The target is a DUF5678 domain-containing protein from Adhaeribacter.

Target sequence: MYDIEKDFVFFLENENNLKREYKDQYILIREQKVIEGFDSFFAAYKKGLELFAQDKLCIQHCDPRKKLSWINR

Starting nanobody, numbered sequentially along the chain: QVKLQESGGGLVQPGGSLRLSCASSVPITSFILMGWYRQAPGKQRELVAGIDRGSSTDYADSVKGRFTISRDDAKNTVFLQMNSLTTEDTAVYYCNALLKLGFEYTPYWGQGTQVTVSS

In silico complex, binder last:
Amino acid sequence: MYDIEKDFVFFLENENNLKREYKDQYILIREQKVIEGFDSFFAAYKKGLELFAQDKLCIQHCDPRKKLSWINR
Amino acid sequence: QVKLQESGGGLVQPGGSLRLSCASSVPITSFILMGWYRQAPGKQRELVAGIDRGSSTDYADSVKGRFTISRDDAKNTVFLQMNSLTTEDTAVYYCNALLKLGFEYTPYWGQGTQVTVSS
């Protein structure tokens, strides 16, 4: 079974680095790796459906002005 | 749980019209996105049209001006009005809905409805 929580933890643990690398992009994450960055949520979603159509998707917006935490997700 | 049921497919002549419906077992306001994808034999599934919770829409270039997506929150239904149909529109059409719970994005799919455009 796909464990999306591990990918969310991966994002949180690497948040500062990912936000610098993928500034203002939406990143599709799978198996604790960034698959690709996109300029819009829709682009990330379409790619996620292409690759993982029947699974939950981990898509994170690398917004430098927002911080995510487990409590405030 | 979440179930999506398409209807309205069928056989239609070129130049004709069809209206597809996608009924949801839960309020469609629960989804951040709903839309229609289609898949013709031997081709990859492609986005046709999408609509968000605020009724903002997006369309594939091949259907712009001919297809219109709309939603009726009271009826828990999303529609696809398809006008000026051509044989290139022949495909199985799938309703898609995206649920966001926290950080998780879960897509749901209908079983599909066949649209055949033929003389």

All structures and binding outcomes here are computed predictions, not experimental measurements.

## Trial 1: Positions 106 and 107

Putting asparagine in place of Thr106 and serine in place of Pro107, both in the binder's CDR3, is predicted to hurt binding greatly. In the starting design, Thr106 rests against the target's Lys56 and Pro107 against its Leu49. The variant cannot be placed reliably on the target. Losing proline may both loosen the loop and remove a nonpolar partner for leucine. The starting design remains the baseline, the best design so far.

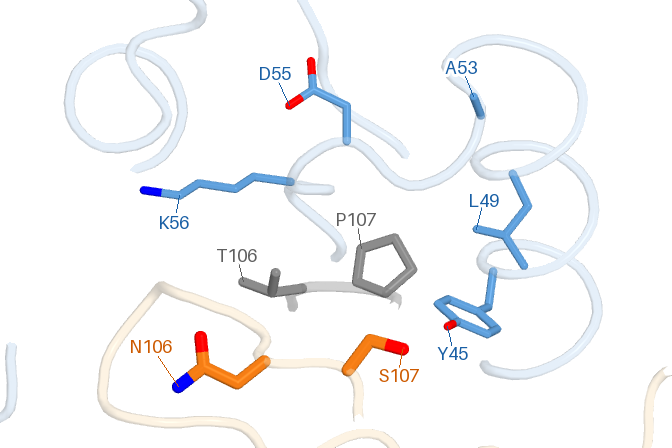
Asn106 and Ser107 near target Leu49 and Lys56, with old side chains gray, new ones orange and target residues blue. Here and below, any dashes link polar atoms that lie close in one sampled model; the description keeps to bonds found in a majority of the models.

## Trial 2: Positions 103 and 106

Histidine in place of Phe103, with serine in place of Thr106, is expected to leave the complex about as strong. In CDR3, Phe103 contacts the target's Ile4, Glu5, Phe8, Trp70 and Arg73. Histidine keeps the Phe8 contact and hydrogen-bonds to Glu5, while Ser106 only grazes target Lys56. The new bond may offset the lost packing. Neither mutation is kept.

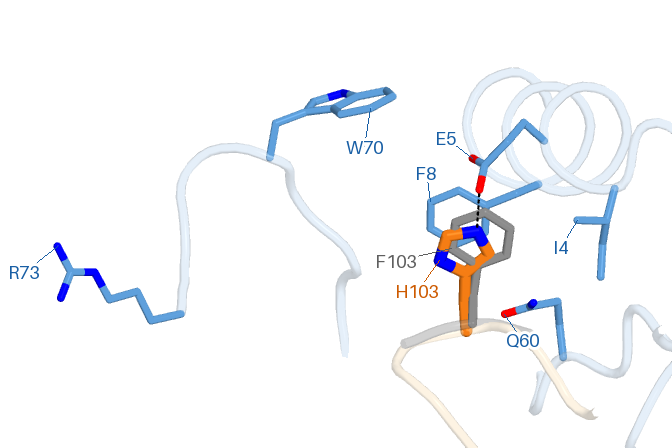
Histidine in place of Phe103, beside target Glu5 and Phe8.

## Trial 3: Positions 104, 105 and 107

This CDR3 variant has tyrosine in place of Glu104, glutamate in place of Tyr105 and alanine in place of Pro107, and its predicted binding is far weaker than the baseline's. Glu104 forms a salt bridge with target Lys56. Tyr105 lies against the target's Phe41, Leu57 and Ile59, and its backbone hydrogen-bonds to that of Leu57. No dependable complex emerges. A charge probably suits Tyr105's nonpolar surroundings poorly, but any of the mutations could contribute, and all are discarded.

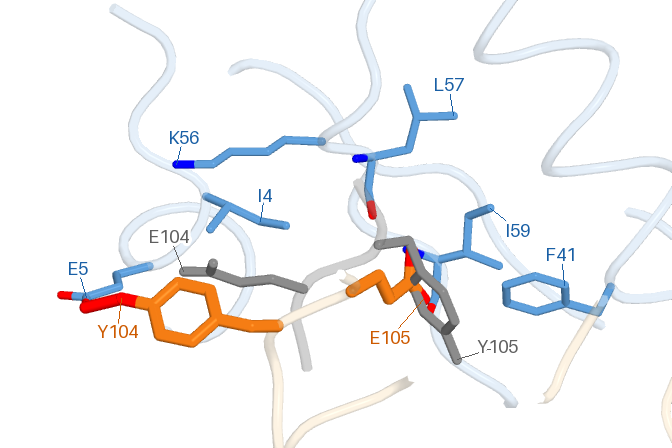
Tyr104 and Glu105, with target Phe41, Lys56, Leu57 and Ile59.

## Trial 4: Positions 98 and 100

With alanine in place of Leu98 and arginine in place of Lys100, both in CDR3, the target is predicted to be bound better. Leu98 touches the target's Phe41 and Tyr45, whereas alanine reaches only Tyr45. Lys100 has no persistent contact, and arginine sits near target Lys66, a like charge that hardly explains a gain.

Elsewhere, binder Asp58 now meets target Phe42, and binder Asn96 adds packing to its hydrogen bond with target Tyr45. Binder Tyr105 loses its packing against Leu57 but keeps the backbone bond. A smaller residue at 98 may let the surfaces settle differently, though neither mutation is tested alone. Both enter the baseline.

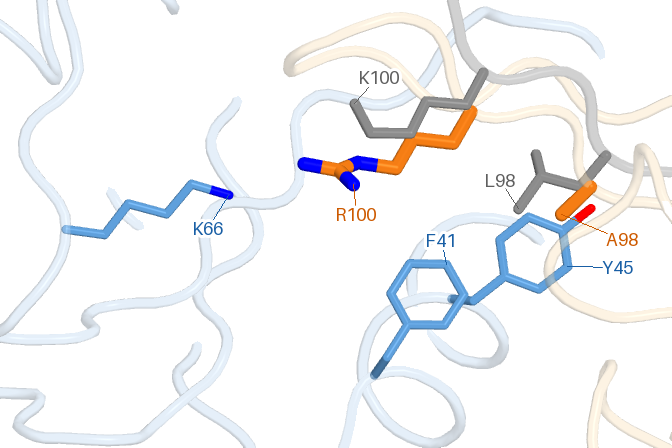
Ala98 and Arg100, with target Phe41, Tyr45 and Lys66.

## Trial 5: Positions 33 and 103

Tryptophan in place of Leu33 and tyrosine in place of Phe103 give predicted binding level with the baseline. Leu33, in CDR1, contacts the target's Phe41, Phe42 and Tyr45, and tryptophan keeps all but Phe41. Tyr103 retains the contacts with target Ile4, Phe8 and Arg73 and adds Glu5. The larger rings seem to be accommodated without net benefit, and the baseline stands.

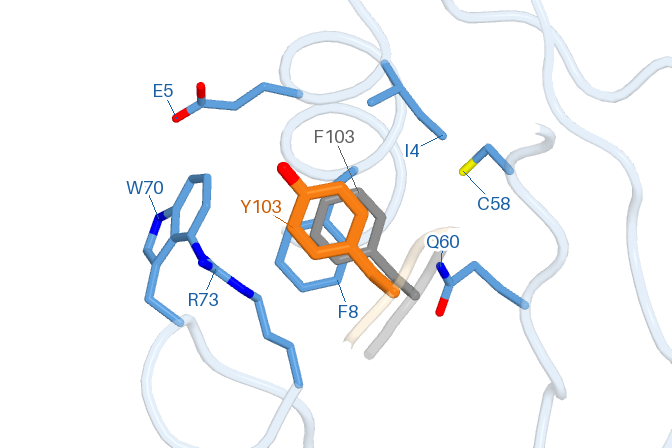
Tyrosine in place of Phe103, with target Ile4, Glu5, Phe8 and Arg73.

## Trial 6: Positions 32 and 97

The predicted effect of serine in place of Ile32 and isoleucine in place of Ala97 is strongly unfavorable. Ile32, in CDR1, leans on target Phe41, a contact that serine does not sustain. Residue 97, in CDR3, only skims target Tyr45 in either form. The binder's framework Leu47 also loses touch with target Phe42, and its Arg100 leaves the vicinity of Lys66. Serine may be too small to cover Phe41, or the bulkier Ile97 may disturb the base of the loop. Both are dropped.

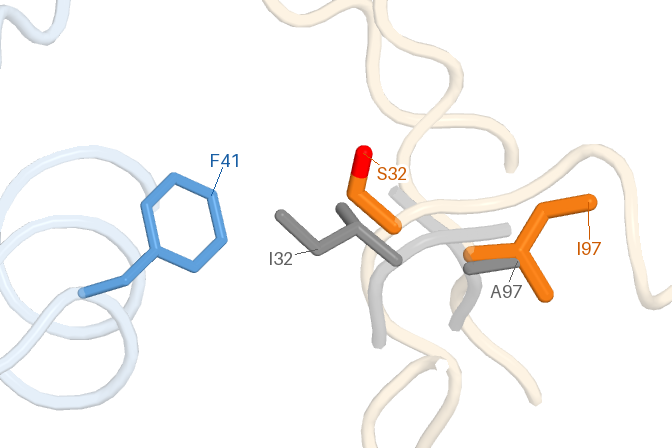
Ser32 and Ile97, shown with target Phe41.

## Trial 7: Positions 98, 103 and 105

Introducing serine in place of Ala98, leucine in place of Phe103 and tryptophan in place of Tyr105 is predicted to hurt binding severely. The original residues respectively touch the target's Tyr45, its patch around Phe8, and its Phe41 and Ile59. The variant's placement is too uncertain to define new contacts. With so much of CDR3's packing altered together, no single cause can be identified, and the baseline is retained.

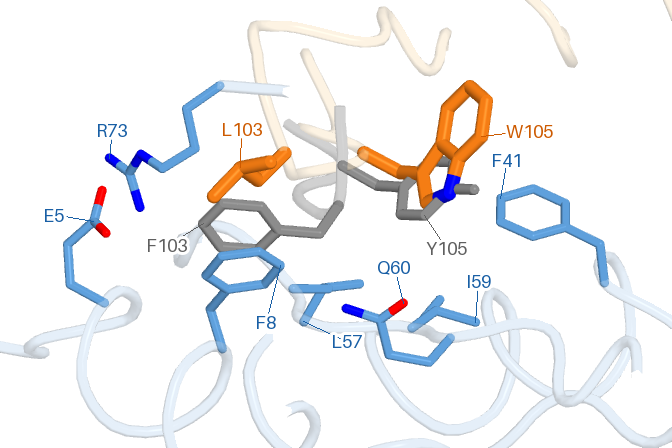
Leu103 and Trp105 near target Phe8, Phe41 and Ile59, with the variant laid onto the earlier design's pose.

## Trial 8: Positions 32, 100 and 104

Threonine in place of Ile32, leucine in place of Arg100 and arginine in place of Glu104 are expected to weaken the complex greatly. Thr32 still touches target Phe41, and Leu100 has no lasting partner. Arg104 remains against the target's Ile4 and Lys56, but the salt bridge gives way to a pairing of positive charges. That repulsion is a plausible cause, although it is not isolated. None of these mutations is kept.

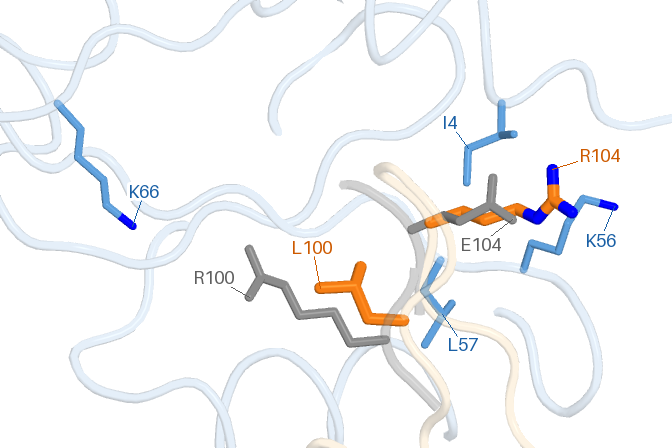
Arg104 and Leu100, with target Ile4, Lys56 and Lys66.

## Trial 9: Positions 32 and 52

The variant with threonine in place of Ile32 and asparagine in place of Asp52 has predicted binding on par with the baseline. Threonine, branched like isoleucine, preserves the contact with target Phe41. Residue 52, in CDR2, has no regular partner before or after. Binder Phe103 gains a backbone hydrogen bond to target Gln60, and binder Arg100 is no longer near Lys66. The baseline is unchanged, but the apparent tolerance of Thr32 suggests that trial 8's loss arose at position 100 or 104.

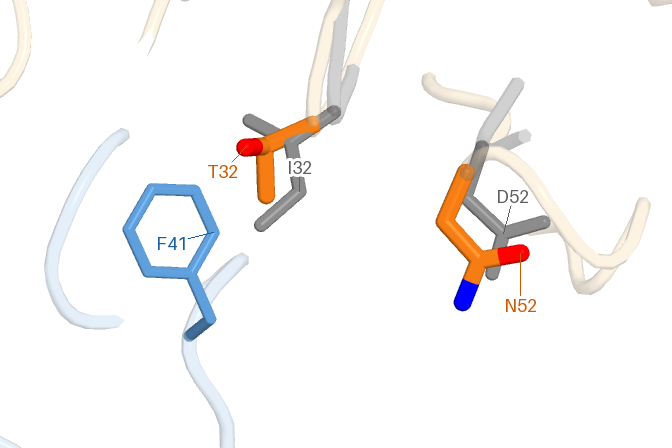
Thr32 and Asn52, shown with target Phe41.

## Trial 10: Positions 104 and 107

With lysine in place of Glu104 and tyrosine in place of Pro107, the target is predicted to be bound far worse. No trustworthy arrangement is found. Lysine would put a positive charge beside target Lys56, and tyrosine would need room where the compact proline meets the target's Leu49 and Asp55. Either could be disruptive, and both are set aside.

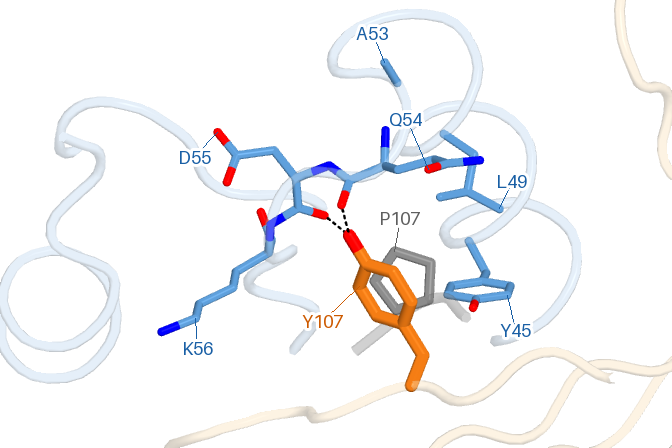
Tyrosine in place of Pro107, near target Leu49 and Asp55.

## Trial 11: Positions 32 and 33

Histidine in place of Ile32 and methionine in place of Leu33 lift predicted binding above the baseline. His32 still contacts target Phe41, and Met33 still spans the target's Phe41, Phe42 and Tyr45, so the contacts alone do not explain the gain. Histidine's flat ring and methionine's flexible, sulfur-containing chain may fit these aromatic residues more closely. The pair is carried forward.

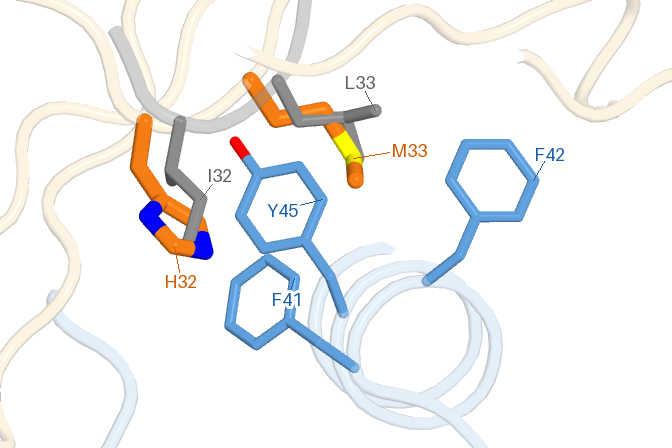
His32 and Met33, with target Phe41, Phe42 and Tyr45.

## Trial 12: Positions 50, 96 and 104

The predicted effect of glutamate in place of Gly50, tyrosine in place of Asn96 and glutamine in place of Glu104 is highly unfavorable. The variant has no well-defined position on the target. Gly50, in CDR2, just brushes target Phe42, so glutamate would bring bulk and charge toward a nonpolar ring. Tyr96 replaces a compact hydrogen-bonding partner of target Tyr45, and Gln104 cannot form the salt bridge to Lys56. These possible costs cannot be separated, and the baseline holds.

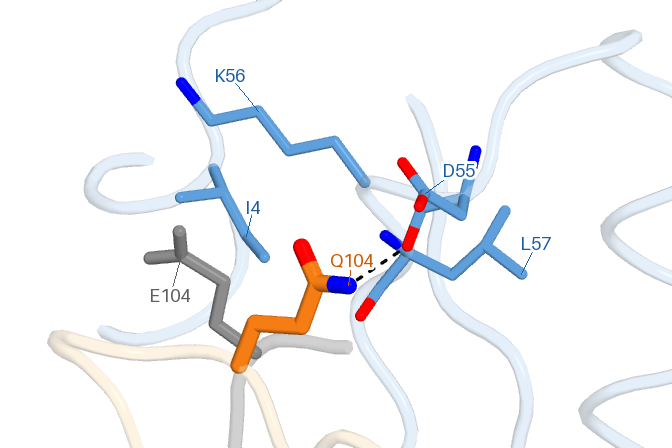
Glutamine in place of Glu104, near target Ile4 and Lys56.

## Trial 13: Positions 58 and 103

Placing serine at Asp58 and proline at Phe103 is predicted to hurt binding. Serine preserves this CDR2 position's contact with target Phe42. In the current baseline, Phe103 touches the target's Ile4, Phe8, Cys58 and Arg73 and makes a backbone hydrogen bond with Ile59. Proline keeps only that bond and the Phe8 contact. Packing lost without replacement may account for the decline, and neither mutation is adopted.

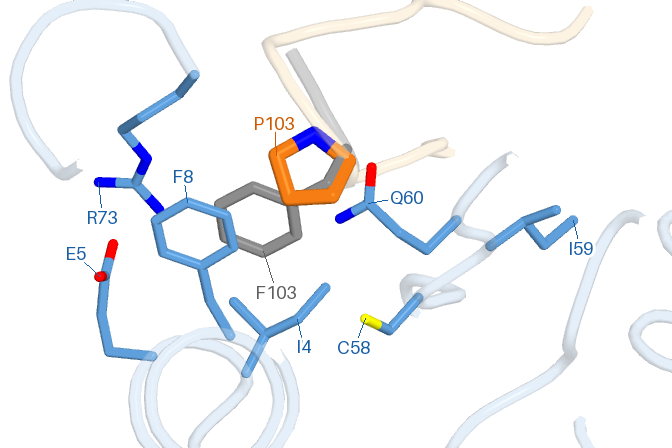
Proline in place of Phe103, with target Phe8 and Ile59.

## Trial 14: Positions 97, 102 and 103

Glutamine in place of Ala97, asparagine in place of Gly102 and tryptophan in place of Phe103 are expected to weaken the complex considerably. Residue 97 remains marginal to target Tyr45, while Asn102 meets target Arg73 more fully than glycine does. Trp103 contacts the target's Glu5, Phe8, Trp70 and Arg73 but loses Ile4, Cys58 and the bond to Ile59. The binder's framework Trp109 also loses its hydrogen bond to the backbone of target Ala53. The added bulk may displace CDR3, and the variant is dropped.

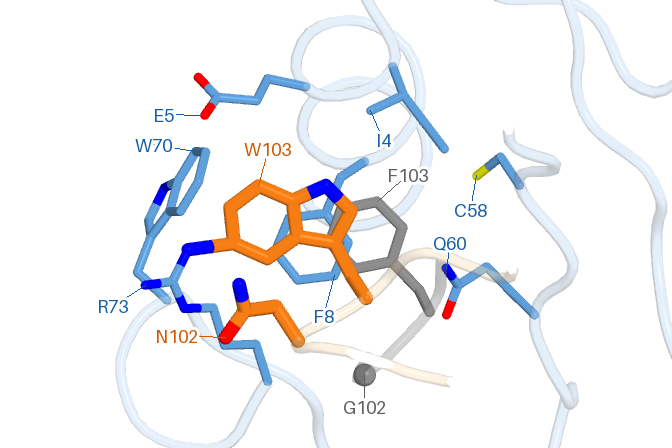
Asn102 and Trp103, with target Glu5, Phe8, Trp70 and Arg73.

## Trial 15: Positions 103 and 104

For the variant with leucine in place of Phe103 and glutamine in place of Glu104, predicted binding is much weaker. Leu103 touches the target's Phe8 and Leu68 and gives up Ile4, Cys58 and Arg73. Its backbone bonds to target Gln60 instead of Ile59. Gln104 contacts the target's Ile4, Phe8 and Lys56 without a salt bridge. The new contacts apparently fail to repay those lost, so the baseline stays.

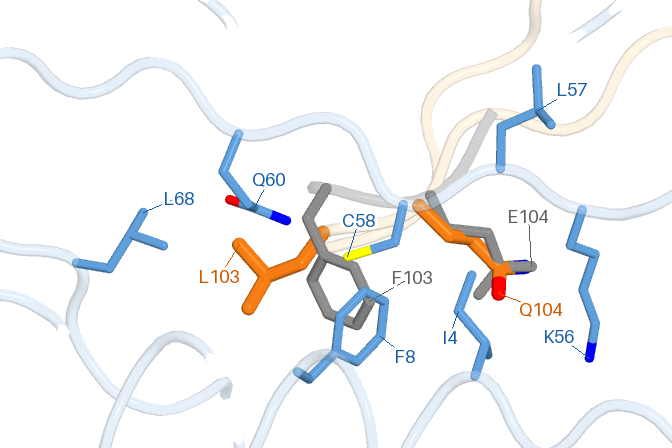
Leu103 and Gln104, with target Ile4, Phe8, Lys56, Gln60 and Leu68.

## Trial 16: Positions 58 and 103

With serine in place of Asp58 and leucine in place of Phe103, the target is predicted to be bound much less well. Ser58 again touches target Phe42. Leu103 reaches the target's Phe8, Leu68 and Arg73 but loses Ile4, Cys58 and the bond to Ile59. This variant differs from trial 13's only at 103, so leucine fares worse than proline in this setting, perhaps because proline preserves that backbone bond. The mutations are not kept.

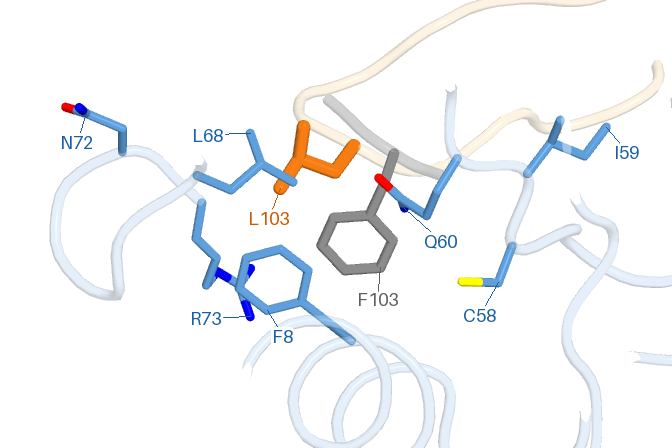
Leucine in place of Phe103, with target Phe8, Leu68 and Arg73.

## Trial 17: Positions 30, 103 and 104

Arginine in place of Ser30, glycine in place of Phe103 and phenylalanine in place of Glu104 raise predicted binding above the baseline. Residue 30, in CDR1, makes no sustained contact in either form. Gly103 gives up the side-chain packing and the bond to target Ile59, and its backbone bonds to Gln60 instead. Binder Gly102 gains a backbone hydrogen bond to target Arg73.

Phe104 forfeits the salt bridge but contacts the target's Ile4, Glu5, Phe8 and Cys58, much of the surface that Phe103 covered. The ring has in effect moved one position along, and glycine may supply the room and flexibility for it. The salt bridge is thus dispensable in this combination, although no mutation can be credited alone. All three are kept.

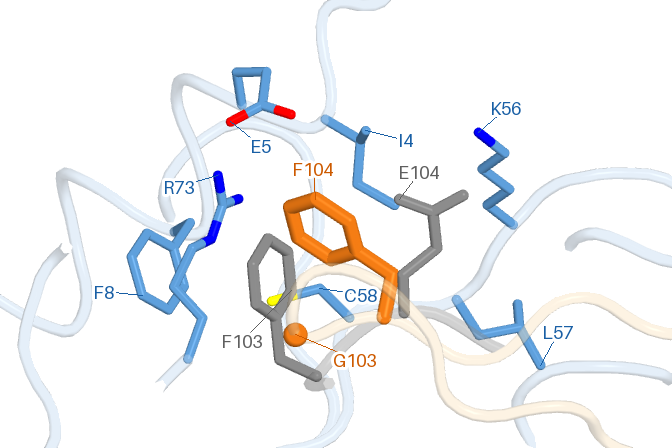
Gly103 and Phe104, with target Ile4, Glu5, Phe8 and Cys58.

## The resulting design

The best design is that of trial 17, which adds Arg30, His32, Met33, Ala98, Arg100, Gly103 and Phe104 to the starting nanobody. Its interface is modelled with confidence, and its predicted binding is far better than at the start.

Final sequence: QVKLQESGGGLVQPGGSLRLSCASSVPITRFHMMGWYRQAPGKQRELVAGIDRGSSTDYADSVKGRFTISRDDAKNTVFLQMNSLTTEDTAVYYCNAALRLGGFYTPYWGQGTQVTVSS

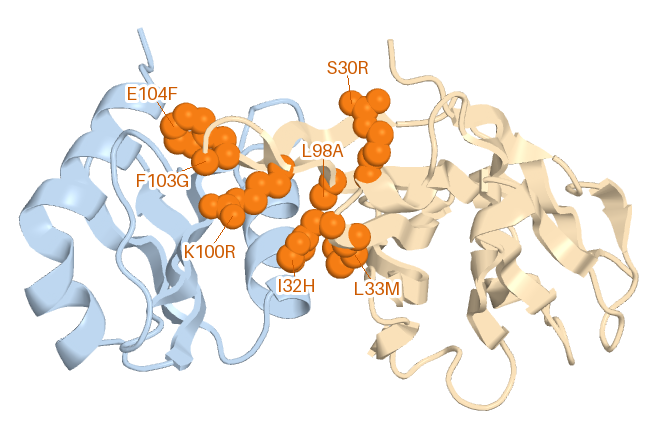
The whole final complex, with the target pale blue, the binder pale orange and side chains that differ from the start as orange spheres.

## What the target asks of a binder

The predictions favor covering the target's helical Phe41, Phe42 and Tyr45 with side chains that fit against aromatic rings. Binder His32 and Met33 do this, supported by a small Ala98, by Asp58 at Phe42 and by Asn96 hydrogen-bonding to Tyr45. Nearby, binder Pro107, Tyr37 and Trp109 cover target Leu49, and binder Leu47 meets target Lys46.

They also favor an aromatic ring against the target's Ile4 and Phe8, best supplied here by Phe104 following two glycines. CDR3's backbone should hydrogen-bond to the target strand at Leu57 and Gln60, with binder Tyr105 lying against target Phe41 and Ile59.

Changes to avoid include a positive charge at binder position 104 beside target Lys56, leucine at 103, larger residues at 97, and replacement of Tyr105 or Pro107. Every variant with one of these is predicted to bind far worse, but each also carries other mutations, so they are cautions rather than isolated effects.